# Reading a minibinder interface, one side chain at a time

The target was an IS110-like transposase N-terminal domain-containing protein from Bacteroidota, possibly just one domain of it, and the starting design was a 69-residue minibinder. All structures and binding effects described here were computed, not measured.

Target sequence: MRKIHTHAAGIDIGARKIFVGLEGKEVKSFETFTDDLELAADYLIQNNISTVAMEATGVYWIILYNILQERGIDVWLVDGRSTKQSREEKQM

Starting design: SRELARILPRLLRNIGAAPSVVREAMQLKRDVEANPGMSDDEMMSRRNNIYLKAKASVMAMHARADLLQ

The predicted pose of the binder on its target:
Amino acid sequence: MRKIHTHAAGIDIGARKIFVGLEGKEVKSFETFTDDLELAADYLIQNNISTVAMEATGVYWIILYNILQERGIDVWLVDGRSTKQSREEKQM
Amino acid sequence: SRELARILPRLLRNIGAAPSVVREAMQLKRDVEANPGMSDDEMMSRRNNIYLKAKASVMAMHARADLLQ
Repeated sequence: MRKIHTHAAGIDIGARKIFVGLEGKEVKSFETFTDDLELAADYLIQNNISTVAMEATGVYWIILYNILQERGIDVWLVDGRSTKQSREEKQM
Repeated sequence: SRELARILPRLLRNIGAAPSVVREAMQLKRDVEANPGMSDDEMMSRRNNIYLKAKASVMAMHARADLLQ
């Protein structure tokens, strides 16, 4: 079981937007252009976030990872597929 | 899309992807630069495969670090 991290945020990556969740705040969305991903990193820094958990889905996660890491934010990839039991996958 | 292929080796190195994954990205970059006629489908297929390997490589690194807590 992973330790609970203070100052942590979650990021979900969609096709056109990313969604940033901070404890106690409504989810905030950002576009996926590089300048917008930089704004998301600024938002995280402004809120004293030091750790991000994110899924490695889509085409933007490597770029976002780089941007966050450059800002000193610790990035942890999590596998959302292992928590999606509504799919019949698949398991198969 | 082609610009992503050109910078991908650096991005992967920066996040600590396995050297073999970085080498695959370097080969894709070379192939894209050497073959302006490469189809978008071929480039995206190879890039997506590299993304999957990078995901596996980095997640394995994080799982090991997590076990040290």

The binder sat with its first and third helices against the target. From helix 1, Leu4, Leu8, Leu11, Leu12 and Ile15 lay along a target helix bearing Trp61, Ile62, Ile63, Tyr65 and Asn66, and binder Asn14 hydrogen-bonded to that asparagine. From helix 3, Tyr51, Ala54 and Lys55 covered the area around target Ala56, Val59, Trp61 and Ile62. Farther along, binder Val58, Met59, His62 and Ala65 met target Tyr65 and the strand and loop running from Val75 to Asp79.

## Round 1: p.Ile15Arg

The p.Ile15Arg replacement gave what was predicted to be a far worse binder than the starting design. Binder Ile15, in helix 1, had rested against target Trp61 and Tyr65, and with arginine there the binder could not be placed reliably. A long, charged side chain was probably a poor substitute for a compact hydrocarbon against those rings.

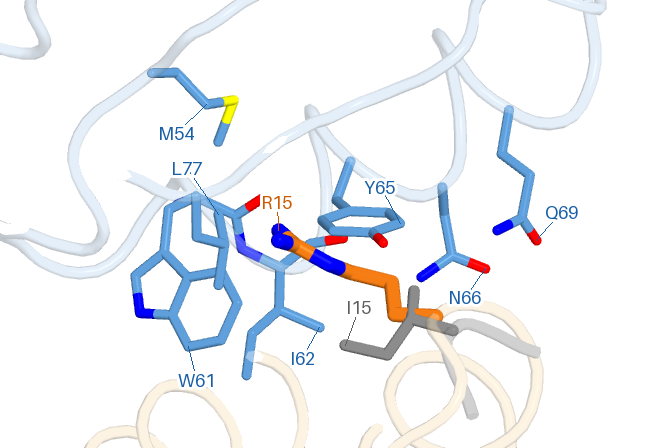
The p.Ile15Arg variant overlaid on the earlier pose near target Trp61, Ile62 and Tyr65, with the old side chain in gray, the new one in orange and target residues in blue. Dashes in these pictures mark polar contacts in a single prediction; some don't hold up in repeat predictions, and the text doesn't count them.

## Round 2: p.Leu8Phe

For the p.Leu8Phe variant, modelled binding was much weaker. Leu8, also in binder helix 1, had leaned on target Ile62, whereas the phenylalanine version had no dependable position on the target. Both side chains are hydrophobic, which suggests that the size or flat shape of the ring was the problem.

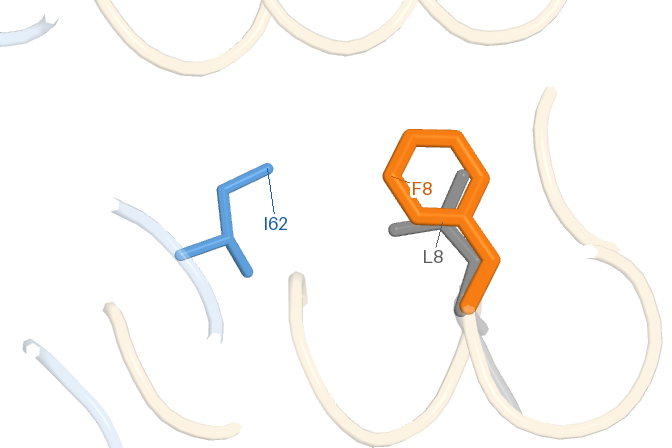
The p.Leu8Phe variant overlaid on the earlier pose, beside target Ile62.

## Round 3: p.Ile15Glu

Next to the best design so far, still the starting one, p.Ile15Glu was predicted to bind far worse. The binder isoleucine's contact with target Trp61 and Tyr65 gave way to an uncertain complex. Since both charges had now fared badly here, the likelier cause was the loss of a well-fitting nonpolar side chain.

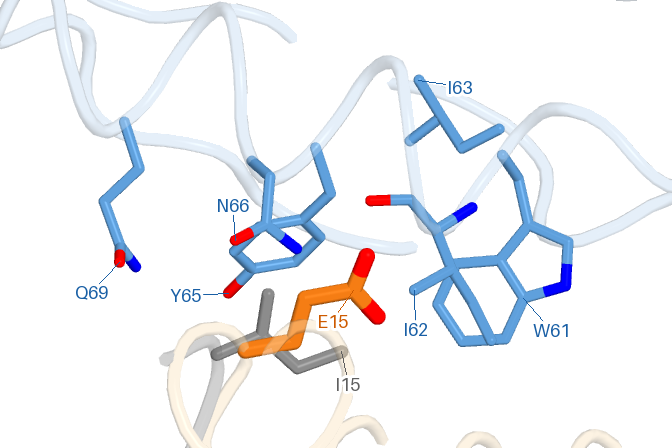
The p.Ile15Glu variant superimposed on the earlier pose, near target Trp61, Ile62 and Tyr65.

## Round 4: p.Gln69Asp

The prediction for p.Gln69Asp was essentially unaltered binding. Gln69, in the loop at the binder's very end, had only grazed target Trp76, and aspartate made no lasting contact. There was apparently little to lose at this position, and the starting design stayed in place.

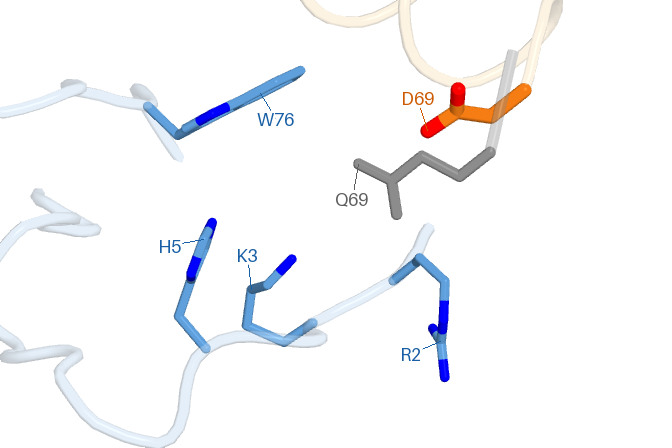
The p.Gln69Asp replacement with target Arg2, Lys3, His5 and Trp76.

## Round 5: p.Ala65Val

With p.Ala65Val, the binder's predicted affinity fell. Ala65, late in binder helix 3, had touched target Trp76, and the variant yielded no trustworthy bound arrangement. Valine is bulkier than alanine and less comfortable in a helix, and either property could have contributed.

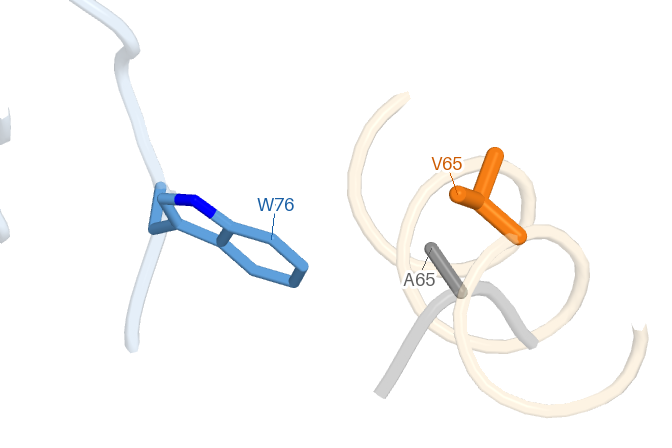
The p.Ala65Val variant overlaid on the earlier pose, next to target Trp76.

## Round 6: p.Ile15Trp

The affinity of p.Ile15Trp was estimated to be far lower than that of the best design so far. Where binder Ile15 had fitted against target Trp61 and Tyr65, tryptophan left the binding geometry unresolved. Along with the arginine and glutamate results, this suggested that the site needed a modest size as well as nonpolar character.

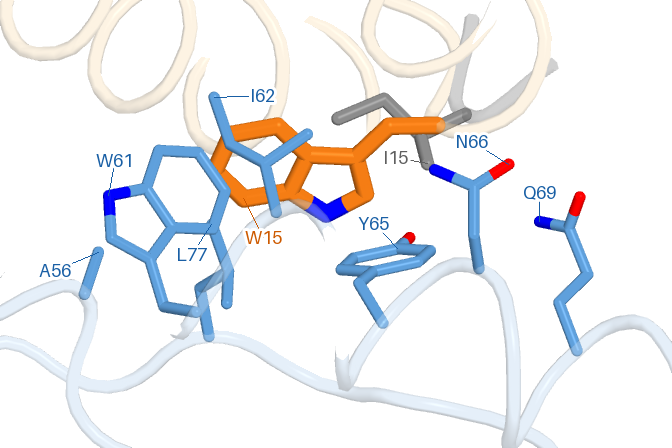
The p.Ile15Trp variant laid over the earlier pose, among target Trp61, Ile62, Tyr65 and Leu77.

## Round 7: p.Leu11Glu

The p.Leu11Glu replacement produced a binder expected to be weaker. Leu11 in binder helix 1 had nestled against target Ile62 and Asn66, with its backbone hydrogen-bonded to the latter. The variant could not be positioned with confidence. Glutamate has the same backbone groups, so the cost probably came from putting a charge beside the target isoleucine.

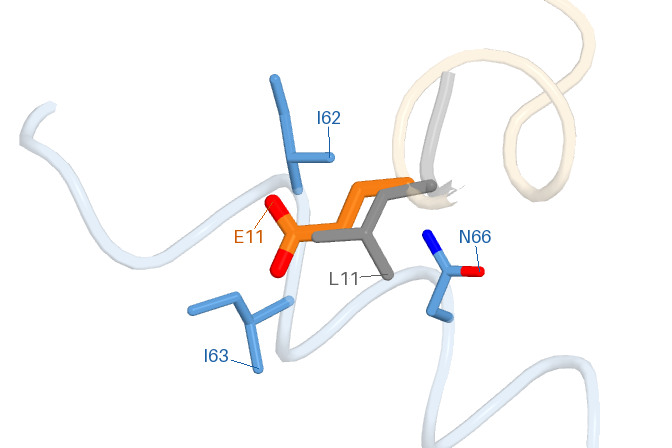
The p.Leu11Glu variant overlaid on the earlier pose, with target Ile62, Ile63 and Asn66.

## Round 8: p.Leu12Val

For p.Leu12Val, computed binding was far poorer. Binder Leu12 was another helix 1 partner of target Ile62, and no reliable complex emerged without it. The swap looks conservative, but valine is shorter and branches closer to the backbone, so it may have fallen short of the target or unsettled the helix.

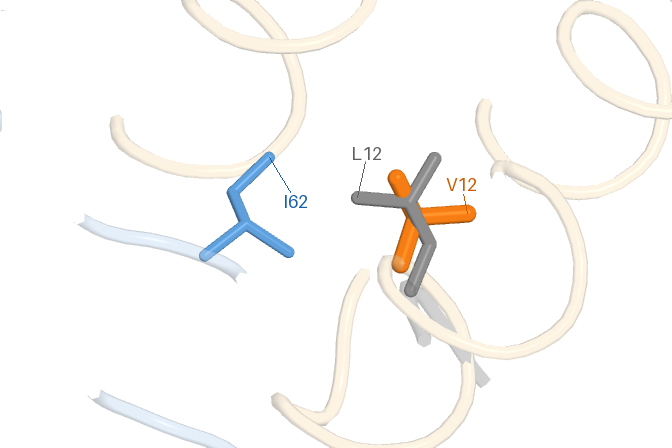
The p.Leu12Val variant superimposed on the earlier pose, beside target Ile62.

## Round 9: p.Asn14Thr

Compared with the best design so far, p.Asn14Thr was predicted to bind much less well. Asn14 in binder helix 1 had hydrogen-bonded to target Asn66, while the threonine variant's placement was uncertain. Threonine is polar too, but its hydroxyl may have lacked the reach and geometry of the amide.

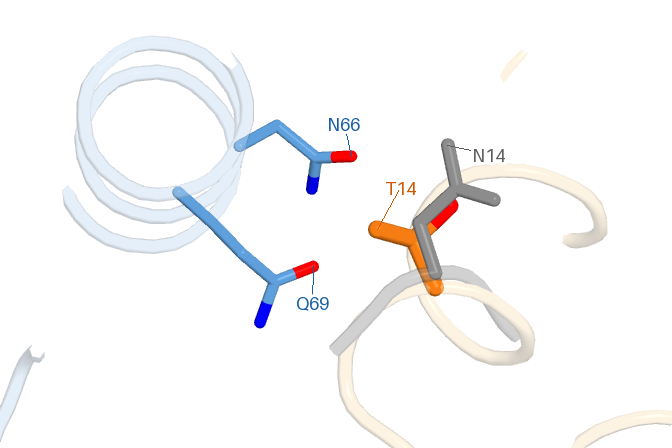
The p.Asn14Thr variant laid over the earlier pose, near target Asn66 and Gln69.

## Round 10: p.Asp66Arg

The calculation for p.Asp66Arg returned greatly improved binding, and this variant became the best design so far. Asp66 in binder helix 3 had scarcely reached target Trp76, but arginine settled against it. A long side chain ending in a flat, positive group suits an aromatic ring, which plausibly explains the gain.

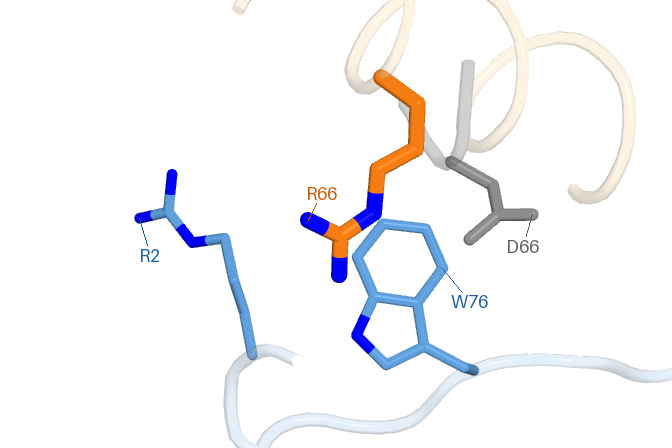
The p.Asp66Arg replacement with target Arg2 and Trp76.

## Round 11: p.Asn14Asp

When p.Asn14Asp was added to the design carrying Arg66, predicted affinity dropped sharply, and the replacement was not kept. Binder Asn14 had still been hydrogen-bonded to target Asn66, but aspartate gave no credible bound structure. It has nearly the same shape as asparagine, yet is charged and lacks a side-chain donor. As with threonine, the result pointed to a need for the neutral amide.

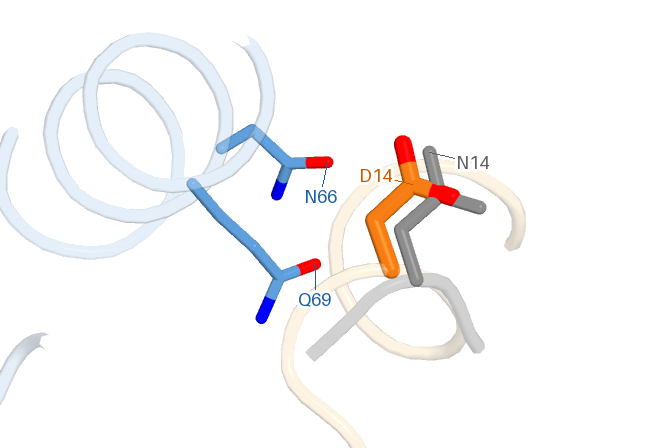
The p.Asn14Asp variant overlaid on the earlier pose, beside target Asn66 and Gln69.

## Round 12: p.Tyr51Leu

The affinity of p.Tyr51Leu was estimated to be higher than that of the best design so far, and it was carried forward with Arg66. Tyr51 in binder helix 3 had contacted target Val59, Trp61 and Ile62 and hydrogen-bonded to the Val59 backbone. Leucine gave up the bond but kept those neighbours, perhaps fitting their nonpolar surface more comfortably. Elsewhere, binder His62 regained a hydrogen bond to the target Val75 backbone that had been present at the start.

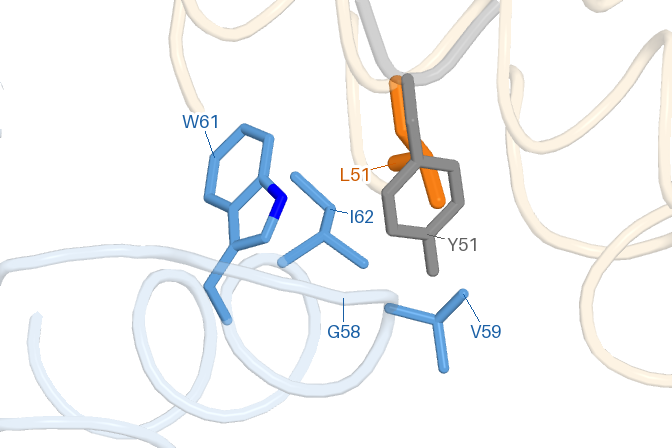
The p.Tyr51Leu replacement among target Gly58, Val59, Trp61 and Ile62.

## Round 13: p.Leu51Phe

Set beside the best design so far, p.Leu51Phe bound far worse in the prediction, so leucine stayed. Phenylalanine still reached target Val59 and Ile62 but lost Trp61. Binder Ile15 also parted from target Ile62, binder Met59 from target Val78, and binder His62 from the target Val75 backbone. A rigid ring may have nudged the interface out of alignment, a cost that tyrosine's hydrogen bond could have partly offset.

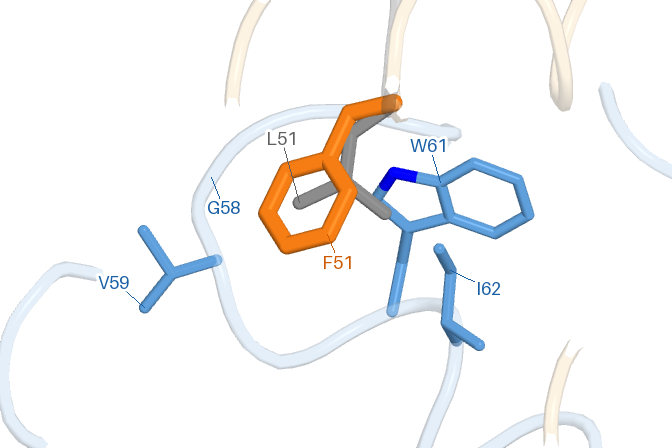
The p.Leu51Phe replacement with target Gly58, Val59, Trp61 and Ile62.

## Round 14: p.Lys55Ile

The prediction for p.Lys55Ile was severely impaired binding. In the best design so far, Lys55 of binder helix 3 lay against target Trp61 and hydrogen-bonded to the backbone of target Ala56. With isoleucine, the binder's position became unclear. A short, branched hydrocarbon cannot make that bond, and it probably matched the ring less well than lysine's flexible stem.

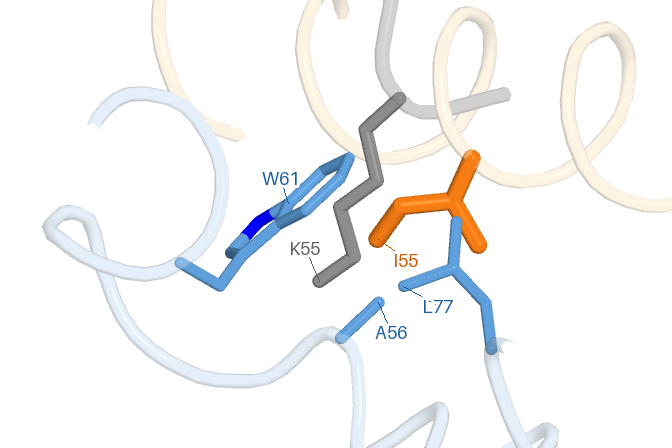
The p.Lys55Ile replacement near target Ala56, Trp61 and Leu77.

## Round 15: p.Lys55Tyr

With p.Lys55Tyr, computed affinity fell steeply, and lysine was retained. Its contacts with target Ala56 and Trp61 again gave way to a poorly defined complex. Tyrosine can donate a hydrogen bond, so that ability alone seemed insufficient. Neither it nor isoleucine offered lysine's slim shape, flexibility and positive charge.

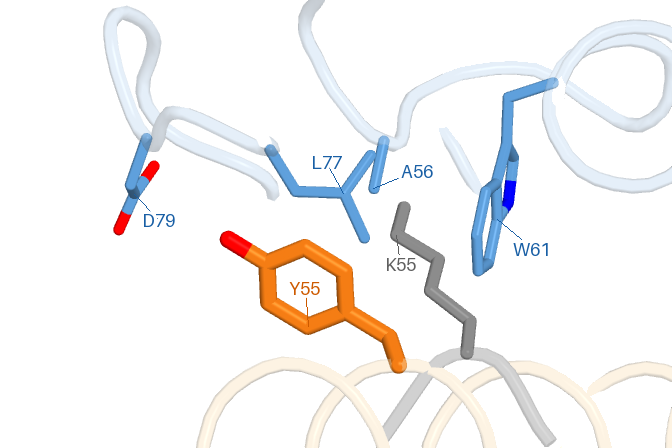
The p.Lys55Tyr replacement with target Ala56, Trp61, Leu77 and Asp79.

## Round 16: p.His62Gln

The p.His62Gln variant's estimated affinity was higher than that of the best design so far, and the replacement was kept. His62 in binder helix 3 had hydrogen-bonded to target Tyr65 and to the backbone of target Val75 and Leu77. Glutamine preserved those bonds and the contact with target Trp76, but no longer pressed against Tyr65 or Leu77. The contacts alone did not explain the gain, though a flexible amide may have made the same bonds with less strain.

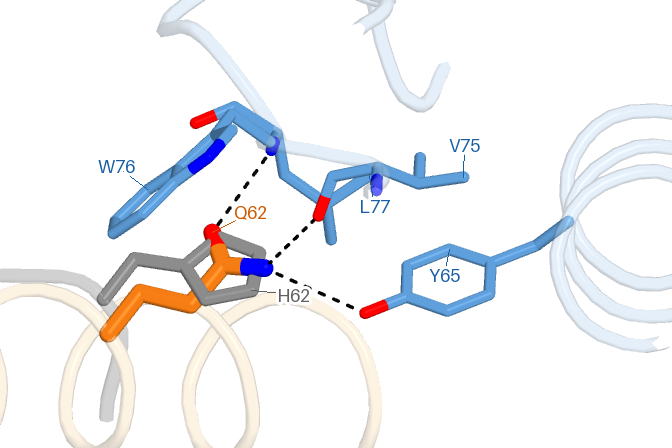
The p.His62Gln replacement among target Tyr65, Val75, Trp76 and Leu77.

## The resulting design

The best design overall combined p.Asp66Arg, p.Tyr51Leu and p.His62Gln, and it was predicted to bind far better than the start.

Final sequence: SRELARILPRLLRNIGAAPSVVREAMQLKRDVEANPGMSDDEMMSRRNNILLKAKASVMAMQARARLLQ

Its interface was modelled with confidence and included a hydrogen bond from the backbone of binder Asn14 to target Gln69. Binder Leu4, Leu8, Ala65 and Arg66 were not among its contacts, so the explanation offered for arginine's benefit remained tentative.

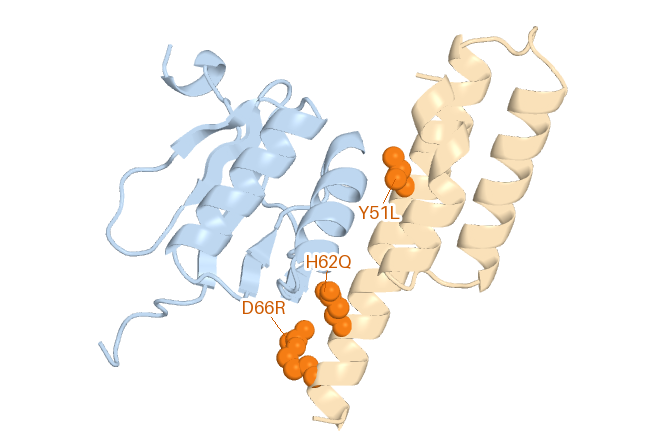
The whole final complex, with the target in pale blue, the binder in pale orange and the side chains from p.Tyr51Leu, p.His62Gln and p.Asp66Arg as orange spheres.

## What this target wants from a binder

The predictions favored medium-sized aliphatic side chains over the target's Val59, Trp61, Ile62 and Tyr65: leucine at binder positions 8, 11, 12 and 51, and isoleucine at 15. They argued against charge at 11 or 15, aromatic rings at 8, 15 or 51, and the shorter valine at 12. Binder Ala54, Val58 and Met59 extended this nonpolar face, although they were never varied.

Around that core, the predictions favored particular polar groups. Binder position 14 did best with asparagine facing target Asn66, and tolerated neither threonine nor aspartate. Position 55 preferred lysine to isoleucine or tyrosine alongside target Trp61, and position 62 preferred glutamine for linking target Tyr65 with the backbone of the nearby strand.

Near target Trp76, the predictions favored alanine over valine at binder position 65 and arginine over aspartate at 66, while the one change at 69 mattered little. Across the interface, they cautioned against assuming that one hydrophobic or polar residue can stand in for another of a different length or shape.